An antibody Fv against a mycobacterial sigma-70 region 4 domain protein

A helical surface that mixes alanines, leucines and aromatic rings with arginines and carboxylates poses a double problem: a binder must cover the nonpolar patches without stranding the charges between them. The surface here belongs to an RNA polymerase sigma factor 70 region 4 type 2 domain-containing protein from Mycobacteriaceae.

Target: MSAFDDAALRYEAALRRLPDAHSLALRLRGAGVADEVICQYLQIEPEGLDSVLELARQKLDAELQKFPKP

Starting Fv: VH: QVQLQQSGAELMKPGASVKISCKATGYNFTSYLMEWVKQRPGHGLEWIGEIYPYSGRTNYNEKFKGKATFTADTSSNTAYMQLSSLTSEDSAVYYCARGFPGPYFTIDYWGQGTSVTVSS VL: DIKMTQSPSSMYASLGERVTITCKASQDISKYLSWFQQKPGKSPKTLIYRASNLEDGVPSRFSGSGSGQDYSLTISSLEYEDMGIYYCLQNRQLPYTFGSGTKLEIK

A model of the two together, with the target as the first chain:
């Protein structure tokens, strides 16, 4: 298991702890889904997408910081 | 506020080894990847590899296998890179930087750099 | 390895000009591209991740775009503090690789 694969397990666990809309936003952006389609799934206007993604990233960082040290 | 504080400049002789430290503060050290990057004048930036401090697992750029060795001490939140069998080609500034895991991988915070000079 | 061809290697521009720097990947990198700024004597600073997402604290005059193999960084109105060297990085696959850099100077 590579360093990236191992880190990805923690990333996935953190995503599952986010509110569903934030988790969905990050998953769709990570999959390369077009911004217009992401906005349709989130039911938001295009000019709001960057703010939603930034908030979602901030919540993800907070969840990653909650993992206990080994 | 995320900070990565690297050890000071090193003047080394050919054939020696050097160990650069990178102390992390302001975030959970074990939840992120630590990246290592080399910068030589005229050669730009080169990715050396990464370590996941939680598990100690690593990925090395094949170019640097046998040259660089990464470790991490989770009790002191410090990552290390050792460079072995130093030559003049190893003279560079070396950075540690935080890697964000997952599909949004990015390098978001950089250390201040550690200058290594190898002279005869 | 994915080769990143960055252009131009250097340029001069006037204050207030629109500046565009490009990176072309040797294969599709699916927007796994970051942009970094390195001011003289400083460490690199992340400007943009995932091709178009502004890092926290980066001025809004910076923007990124592109898909597939072709990416660009744009400064809508150049300011004196924007002088430095700009690098792209692909993180689509190992080993991660940087562009050769673009030195931006004010004329």
């Amino acid at each position: 298991m590579s360093a990236f694969d191992d880190a990805a397990l923690r990333y996935e666990a953190a995503l599952r702890r986010l509110p569903d809309a934030h988790s969905l936003a990050l998953r769709l952006r990570g999959a390369g889904v077009a911004d217009e389609v992401i906005c349709q799934y989130l039911q938001i206007e295009p000019e709001g997408l960057d703010s939603v993604l930034e908030l979602a990233r901030q919540k993800l960082d907070a969840e990653l910081q909650k993992f206990p040290k080994p | 506020q995320v900070q990565l504080q690297q050890s000071g400049a090193e003047l080394m002789k050919p054939g020696a080894s050097v160990k650069i430290s990178c102390k992390a503060t302001g975030y959970n050290f074990t939840s992120y990847l630590m990246e290592w990057v080399k910068q030589r004048p005229g050669h730009g930036l080169e990715w050396i590899g990464e370590i996941y401090p939680y598990s100690g697992r690593t990925n090395y750029n094949e170019k640097f296998k046998g040259k660089a060795t990464f470790t991490a001490d989770t009790s002191s939140n410090t990552a290390y890179m050792q460079l072995s069998s130093l030559t003049s080609e190893d003279s560079a500034v070396y950075y540690c930087a935080r890697g964000f895991p997952g599909p949004y991988f990015t390098i978001d915070y950089w250390g201040q750099g550690t200058s290594v000079t190898v002279s005869s | 390895d994915i080769k990143m061809t960055q252009s131009p290697s250097s340029m001069y521009a006037s204050l207030g000009e629109r500046v565009t720097i490009t990176c072309k990947a040797s294969q599709d990198i699916s927007k796994y591209l970051s942009w970094f700024q390195q001011k003289p004597g400083k460490s690199p600073k992340t400007l943009i991740y995932r091709a178009s997402n502004l890092e926290d604290g980066v001025p809004s005059r910076f923007s990124g775009s592109g898909s597939g193999q072709d990416y660009s960084l744009t400064i809508s109105s150049l300011e004196y503090e924007d002088m430095g060297i700009y690098y792209c990085l692909q993180n689509r696959q190992l080993p991660y690789t940087f562009g050769s850099g673009t030195k931006l100077e004010i004329k």

Structures and binding changes alike are computed rather than measured, and reflect how a prediction model rates each interface. Numbering is sequential along each chain. Antibody residues are marked HC (heavy chain) or LC (light chain), and unmarked ones are the target's. Each mutant is built on and compared with the template, the best design so far. The first template is the starting Fv, which the model cannot place with confidence.

HC S31N + HC P103I scores far above the start and becomes the template. In CDR-H1, HC Asn31 hydrogen-bonds to Arg10, Gln65 and the backbone of Asp61, and leans on Leu64. In CDR-H3, HC Ile103 rests against Arg27. An amide reaches farther than serine and both donates and accepts hydrogen bonds, which plausibly suits this polar corner, though the credit belongs to the pair.

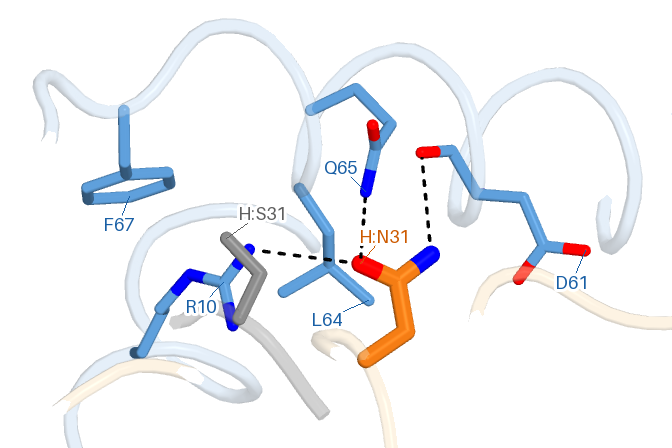
HC S31N beside Arg10, Asp61, Leu64 and Gln65, with the old side chain gray, the new one orange and target residues blue. The close-ups each come from a single predicted structure, whose polar contacts are dashed; the text goes by what most predictions agree on, which may be fewer bonds.

HC L33N + LC Y49W scores far below the template, with no reliable pose. HC Leu33 covers Ala3, Phe4 and Ala7, whose side chains offer an amide no partner. That seems the likelier cost, since framework LC Tyr49 only grazes Arg29 and Gly30.

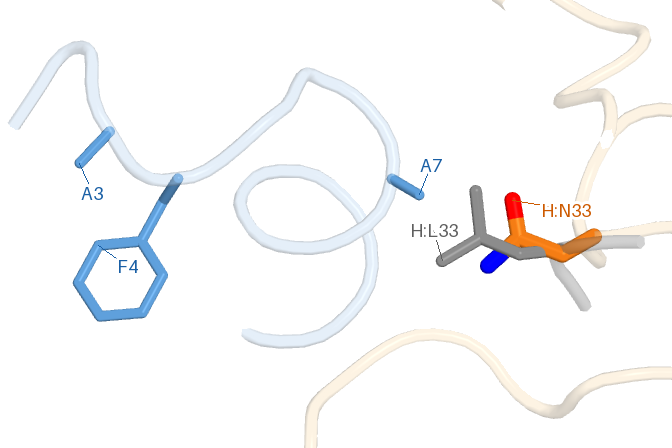
HC L33N with target Ala3, Phe4 and Ala7.

With HC T30D + HC R57D, the design falls far below the template and docking becomes uncertain. HC Thr30 hydrogen-bonds to Gln65 and, through its backbone, to Arg10. HC Arg57, in CDR-H2, lies along Met1 and Ala3 and forms a salt bridge with Asp6, so aspartate there would probably turn attraction into repulsion.

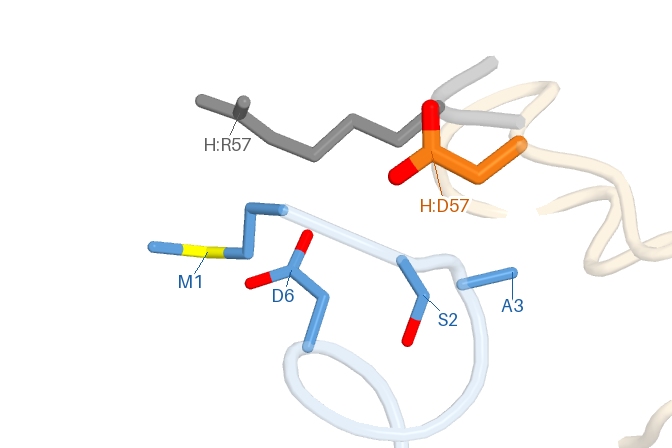
HC R57D with target Met1, Ser2, Ala3 and Asp6.

HC L33I + HC Y52D also lands far below, without a dependable pose. The HC Tyr52 ring in CDR-H2 spans Ala3, Asp6, Ala7 and Arg10, and the residue hydrogen-bonds to Arg10. Aspartate would give up that broad cover and bring negative charge near Asp6. Isoleucine stays nonpolar, but its branching may fit differently.

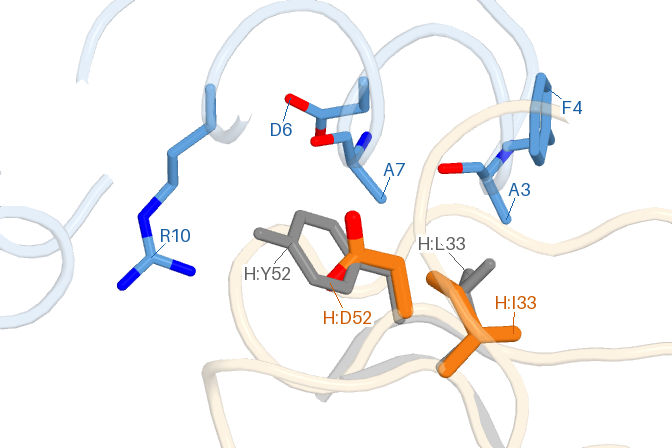
HC L33I + HC Y52D laid onto the template's pose, with target Ala3, Phe4, Asp6, Ala7 and Arg10.

HC L33F + HC F100Y scores far below the template, and the model cannot settle on a complex. A ring at HC 33 may be too bulky for the Ala3, Phe4 and Ala7 patch. Alternatively, the added hydroxyl may be unwelcome where HC Phe100 of CDR-H3 meets Tyr11.

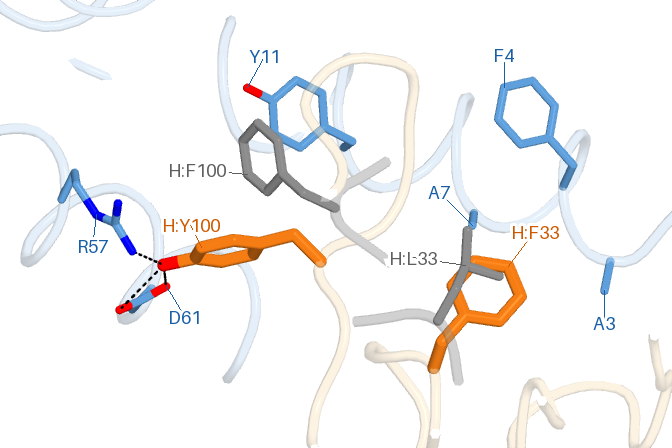
HC L33F + HC F100Y with target Ala3, Phe4, Ala7 and Tyr11.

For HC Y32R + HC F100R, the result is far below the template, again with no trustworthy placement. In the template, HC Tyr32 hydrogen-bonds to the target's Arg57 while HC Phe100 touches Tyr11. Two new positive charges near that arginine would likely be repelled.

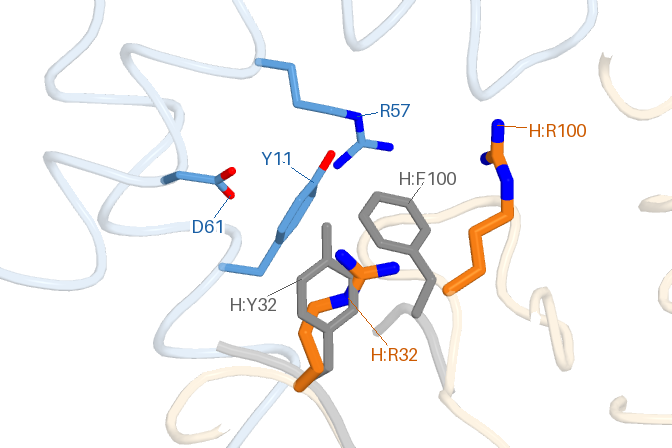
HC Y32R + HC F100R laid onto the template's pose, with target Tyr11, Arg57 and Asp61.

HC F100L + LC D56E scores about level with the template, which is kept. HC Leu100 leaves Tyr11 and only brushes the target's Arg57, and LC Glu56 loses a faint CDR-L2 contact with Arg29. HC Ile103 also leaves Arg27. Perhaps in compensation, HC Pro101 meets Tyr11, HC Tyr32 bonds to Asp61 and HC Arg57 touches Ser2. A ring at HC 100 appears dispensable.

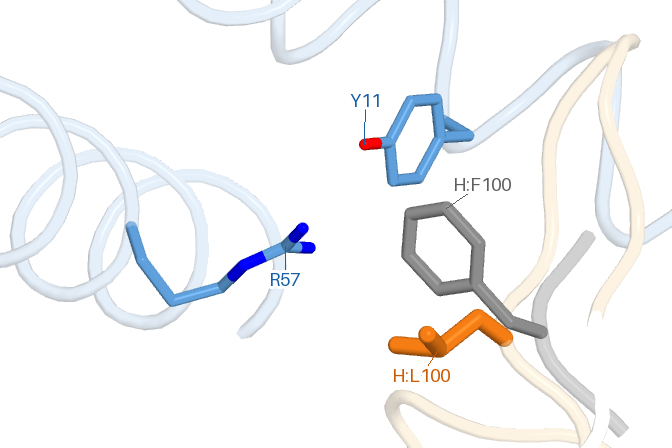
HC F100L with target Tyr11 and Arg57.

HC I51T + LC D56G comes out roughly even and is not carried forward. HC 51 merely skims Ala3 with either side chain, and LC Gly56 drops the light touch on Arg29, so both positions look peripheral. New links from HC Tyr32 to Asp61 and from HC Asp108 to the target's Arg57 bring no net gain.

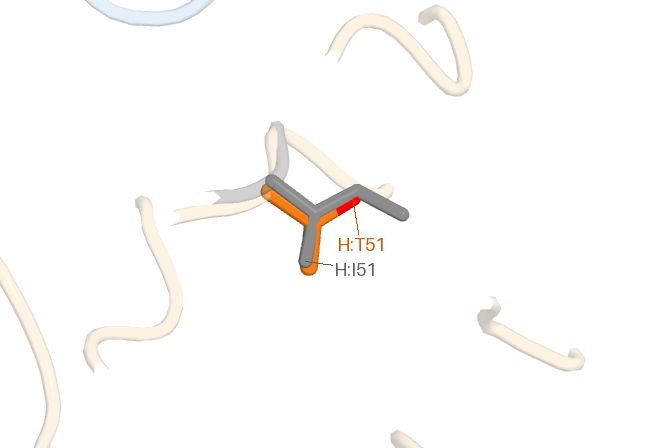
HC I51T, with no target residue near enough to draw.

HC R57H + LC D56E drops far below the template and loses its defined pose. Because LC D56E was tolerated earlier, suspicion falls on the histidine. Shorter than arginine and mostly neutral, it is unlikely to keep the salt bridge to Asp6.

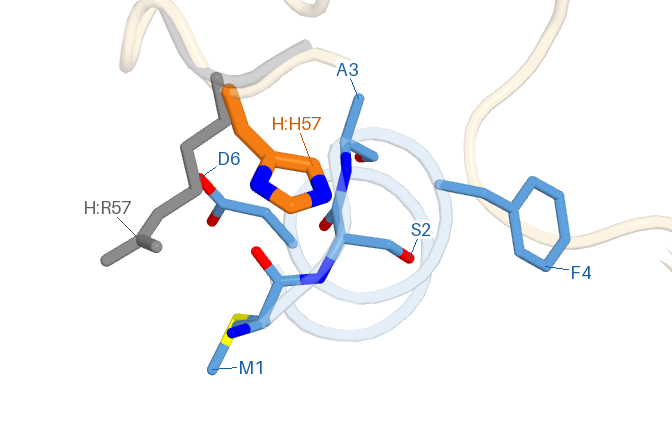
HC R57H laid onto the template's pose, with target Met1, Ala3 and Asp6.

HC N31Y + HC I103P scores far below the template, with no convincing complex. Tyrosine probably cannot reproduce the compact hydrogen bonding of HC Asn31 to Arg10, Asp61 and Gln65. Proline replaces the isoleucine that lies on Arg27, and its share of the loss is unresolved.

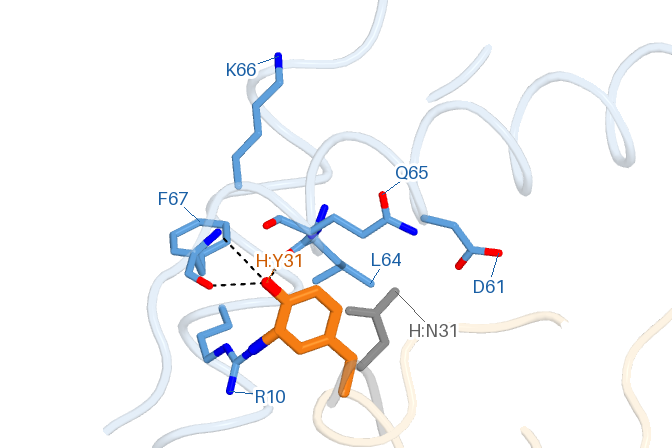
HC N31Y with target Arg10, Asp61, Leu64 and Gln65.

HC L33I + HC I103D likewise ends far below, its placement uncertain. Aspartate might in principle pair with Arg27, but it surrenders isoleucine's nonpolar bulk. HC Ile33 has now appeared in two large losses, which hints that the patch around Phe4 is selective about shape.

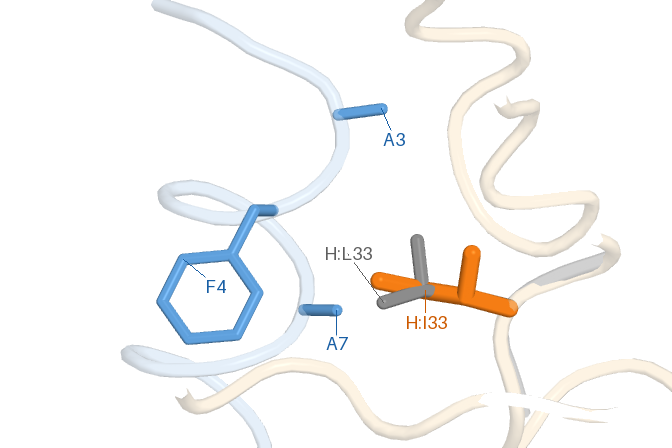
HC L33I laid onto the template's pose, with target Ala3, Phe4 and Ala7.

HC P101E + HC I103R puts the design far below the template, with no secure pose. HC Pro101 sits on Ala7 and restrains CDR-H3, so glutamate would both loosen the loop and set a charge against a methyl group. HC Arg103 would face the like charge of Arg27.

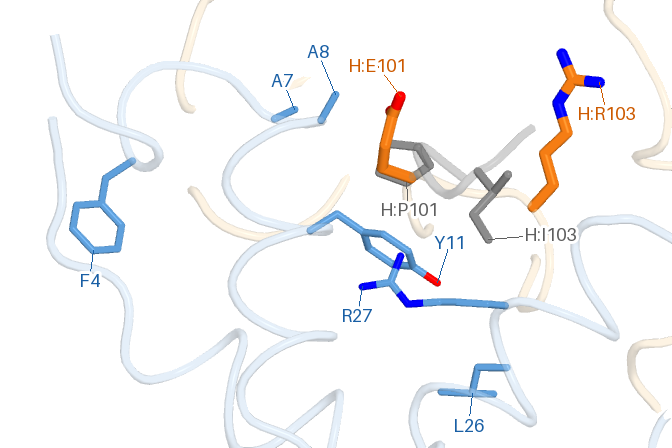
HC P101E + HC I103R with target Phe4, Ala7, Tyr11 and Arg27.

HC Y52T + HC G102A scores far below the template and cannot be docked reliably. Threonine keeps a hydroxyl but is too small to stretch from Ala3 to Arg10, a plausible cause. HC Gly102 hardly reaches Tyr11, and the effect of its added methyl cannot be separated out.

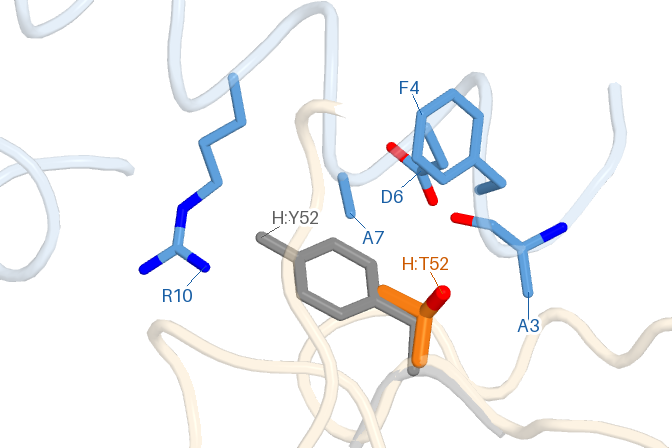
HC Y52T laid onto the template's pose, with target Ala3, Asp6, Ala7 and Arg10.

HC N31M + HC N59Q falls far below the template, although it keeps a pose. HC Met31 lies against Arg10, Leu64 and Phe67 but makes none of asparagine's hydrogen bonds. HC Thr30 also loses its bonds to Arg10 and Gln65, and HC Tyr52 its bond to Arg10. HC 59 skims Ser2 and Ala3 as before. New contacts with Asp61, Leu64 and Pro70 apparently cannot replace the polar network around HC 31.

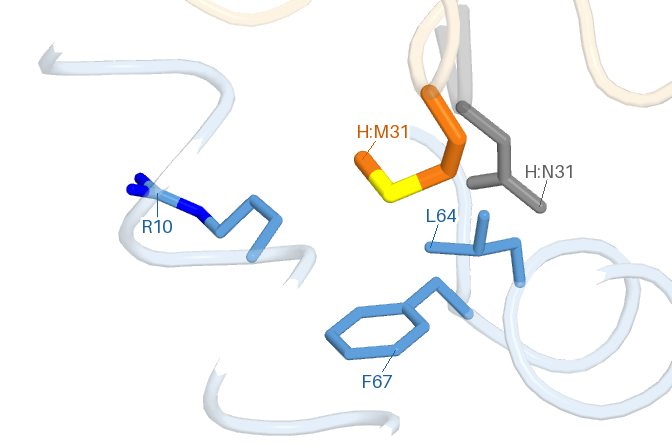
HC N31M, with the template laid onto the mutant's pose, beside target Arg10, Leu64 and Phe67.

HC I103E + LC L94S scores above the template and replaces it. HC Glu103 keeps the contact with Arg27, adds a salt bridge to it and reaches Gly30, which seems to outweigh the nearby negative charge of Glu12. LC Arg50 now touches Ala31. LC 94, in CDR-L3, makes no lasting target contact before or after, so any contribution is probably indirect.

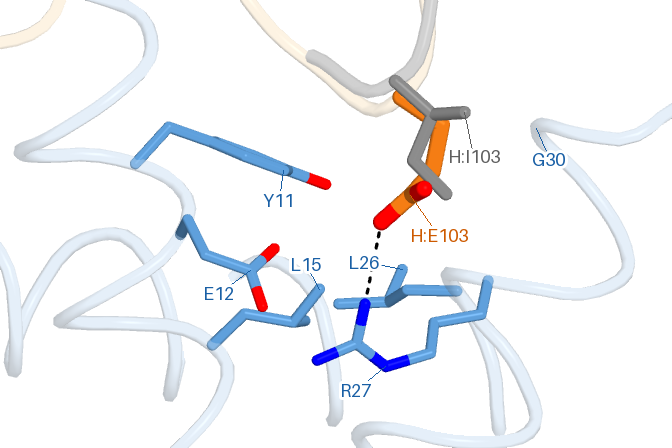
HC I103E with target Glu12, Leu15, Leu26, Arg27 and Gly30.

HC L33E + HC Y52D scores far below this new template, with no credible pose. Two carboxylates replace the leucine and ring that cover Ala3, Phe4 and Ala7. They would be costly to strip of water, and Asp6 would likely repel them.

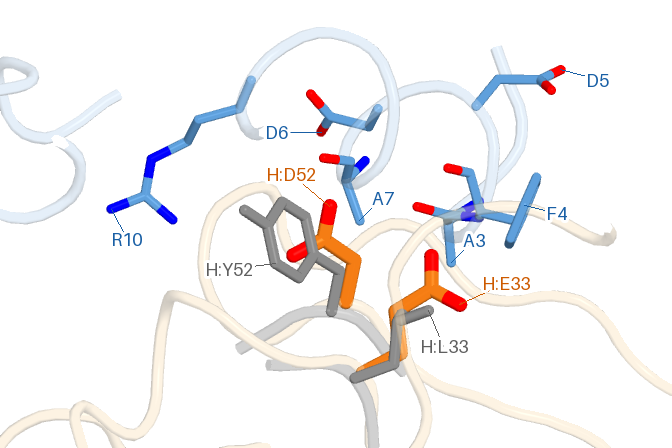
HC L33E + HC Y52D laid onto the template's pose, with target Ala3, Phe4, Asp6, Ala7 and Arg10.

HC G102L + HC E103P rises above the template and takes its place. Where glycine scarcely reached Tyr11, HC Leu102 nestles against Ala8 and Tyr11. HC Pro103 gives up the salt bridge, removes the charge near Glu12 and contacts Leu15, Leu26 and Arg27. HC 30, 31 and 52 lose their hydrogen bonds to Arg10, while the HC Asn31 backbone gains one to Tyr11 and HC Tyr32 one to Asp61. Fuller nonpolar packing probably explains the gain. Proline was also here in the start and in a low-scoring mutant, so its value seems to depend on context.

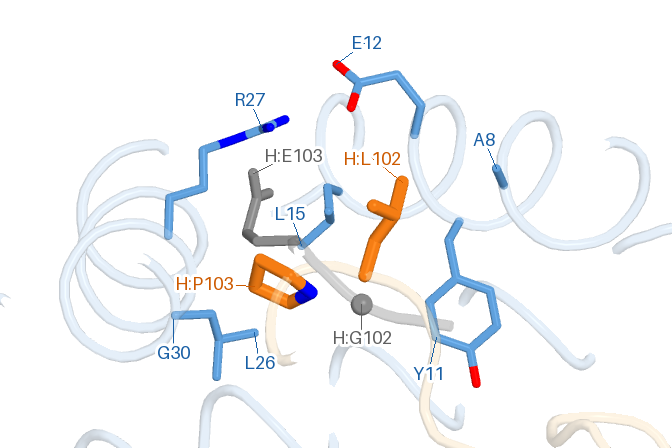
HC G102L + HC E103P with target Ala8, Tyr11, Leu15, Leu26 and Arg27.

HC R57E + HC L102S sinks far below the template, and the pose is lost. Glutamate would face Asp6 with like charge and forfeit arginine's hydrogen bond to the Met1 backbone. Serine would largely uncover Ala8 and Tyr11. Either could be responsible.

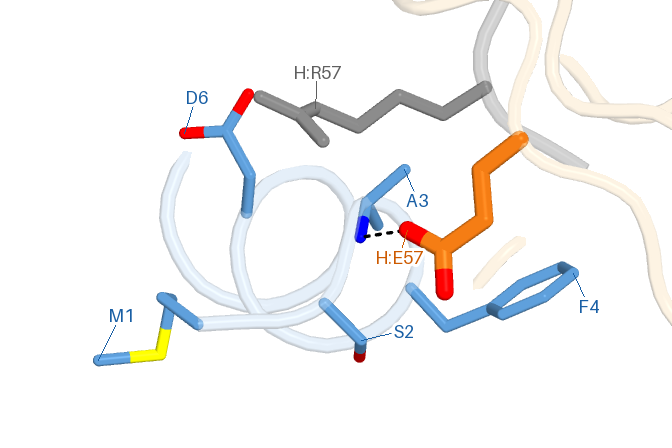
HC R57E with target Met1, Ser2, Ala3 and Asp6.

The best design is therefore the HC G102L + HC E103P mutant, which scores far above the start and has a confidently predicted interface. With HC 103 back at proline, its net mutations are HC S31N + HC G102L + LC L94S.

Final Fv: VH: QVQLQQSGAELMKPGASVKISCKATGYNFTNYLMEWVKQRPGHGLEWIGEIYPYSGRTNYNEKFKGKATFTADTSSNTAYMQLSSLTSEDSAVYYCARGFPLPYFTIDYWGQGTSVTVSS VL: DIKMTQSPSSMYASLGERVTITCKASQDISKYLSWFQQKPGKSPKTLIYRASNLEDGVPSRFSGSGSGQDYSLTISSLEYEDMGIYYCLQNRQSPYTFGSGTKLEIK

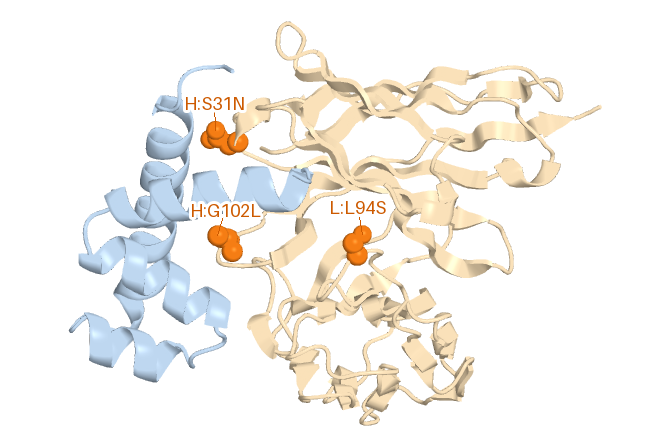
The final complex, with the target pale blue, the Fv pale orange and side chains that differ from the start as orange spheres.

The predictions favor a binder that covers the target's first helix with well-fitted nonpolar groups: HC Leu33 on Ala3, Phe4 and Ala7, the HC Tyr52 ring from Ala3 to Arg10, and HC Pro101 and HC Leu102 around Phe4, Ala8 and Tyr11. HC Pro103 extends that cover to Leu15, Leu26 and Arg27, although glutamate also serves there beside HC Gly102. At the edges they favor matched polar partners: HC Arg57 for Asp6, the HC Asn31 amide for Gln65 and the Asp61 backbone, and HC Tyr32 for the target's Arg57 and Asp61. The light chain contributes little directly, mainly hydrogen bonds to the Arg29 and Gly30 backbone.

Since the mutations all come in pairs, the warnings are inferences. The predictions argue against acids facing Asp6, added arginines facing the target's Arg27 or Arg57, polar or reshaped side chains at HC 33, small ones at HC 52, and trading the HC 31 amide for bulk.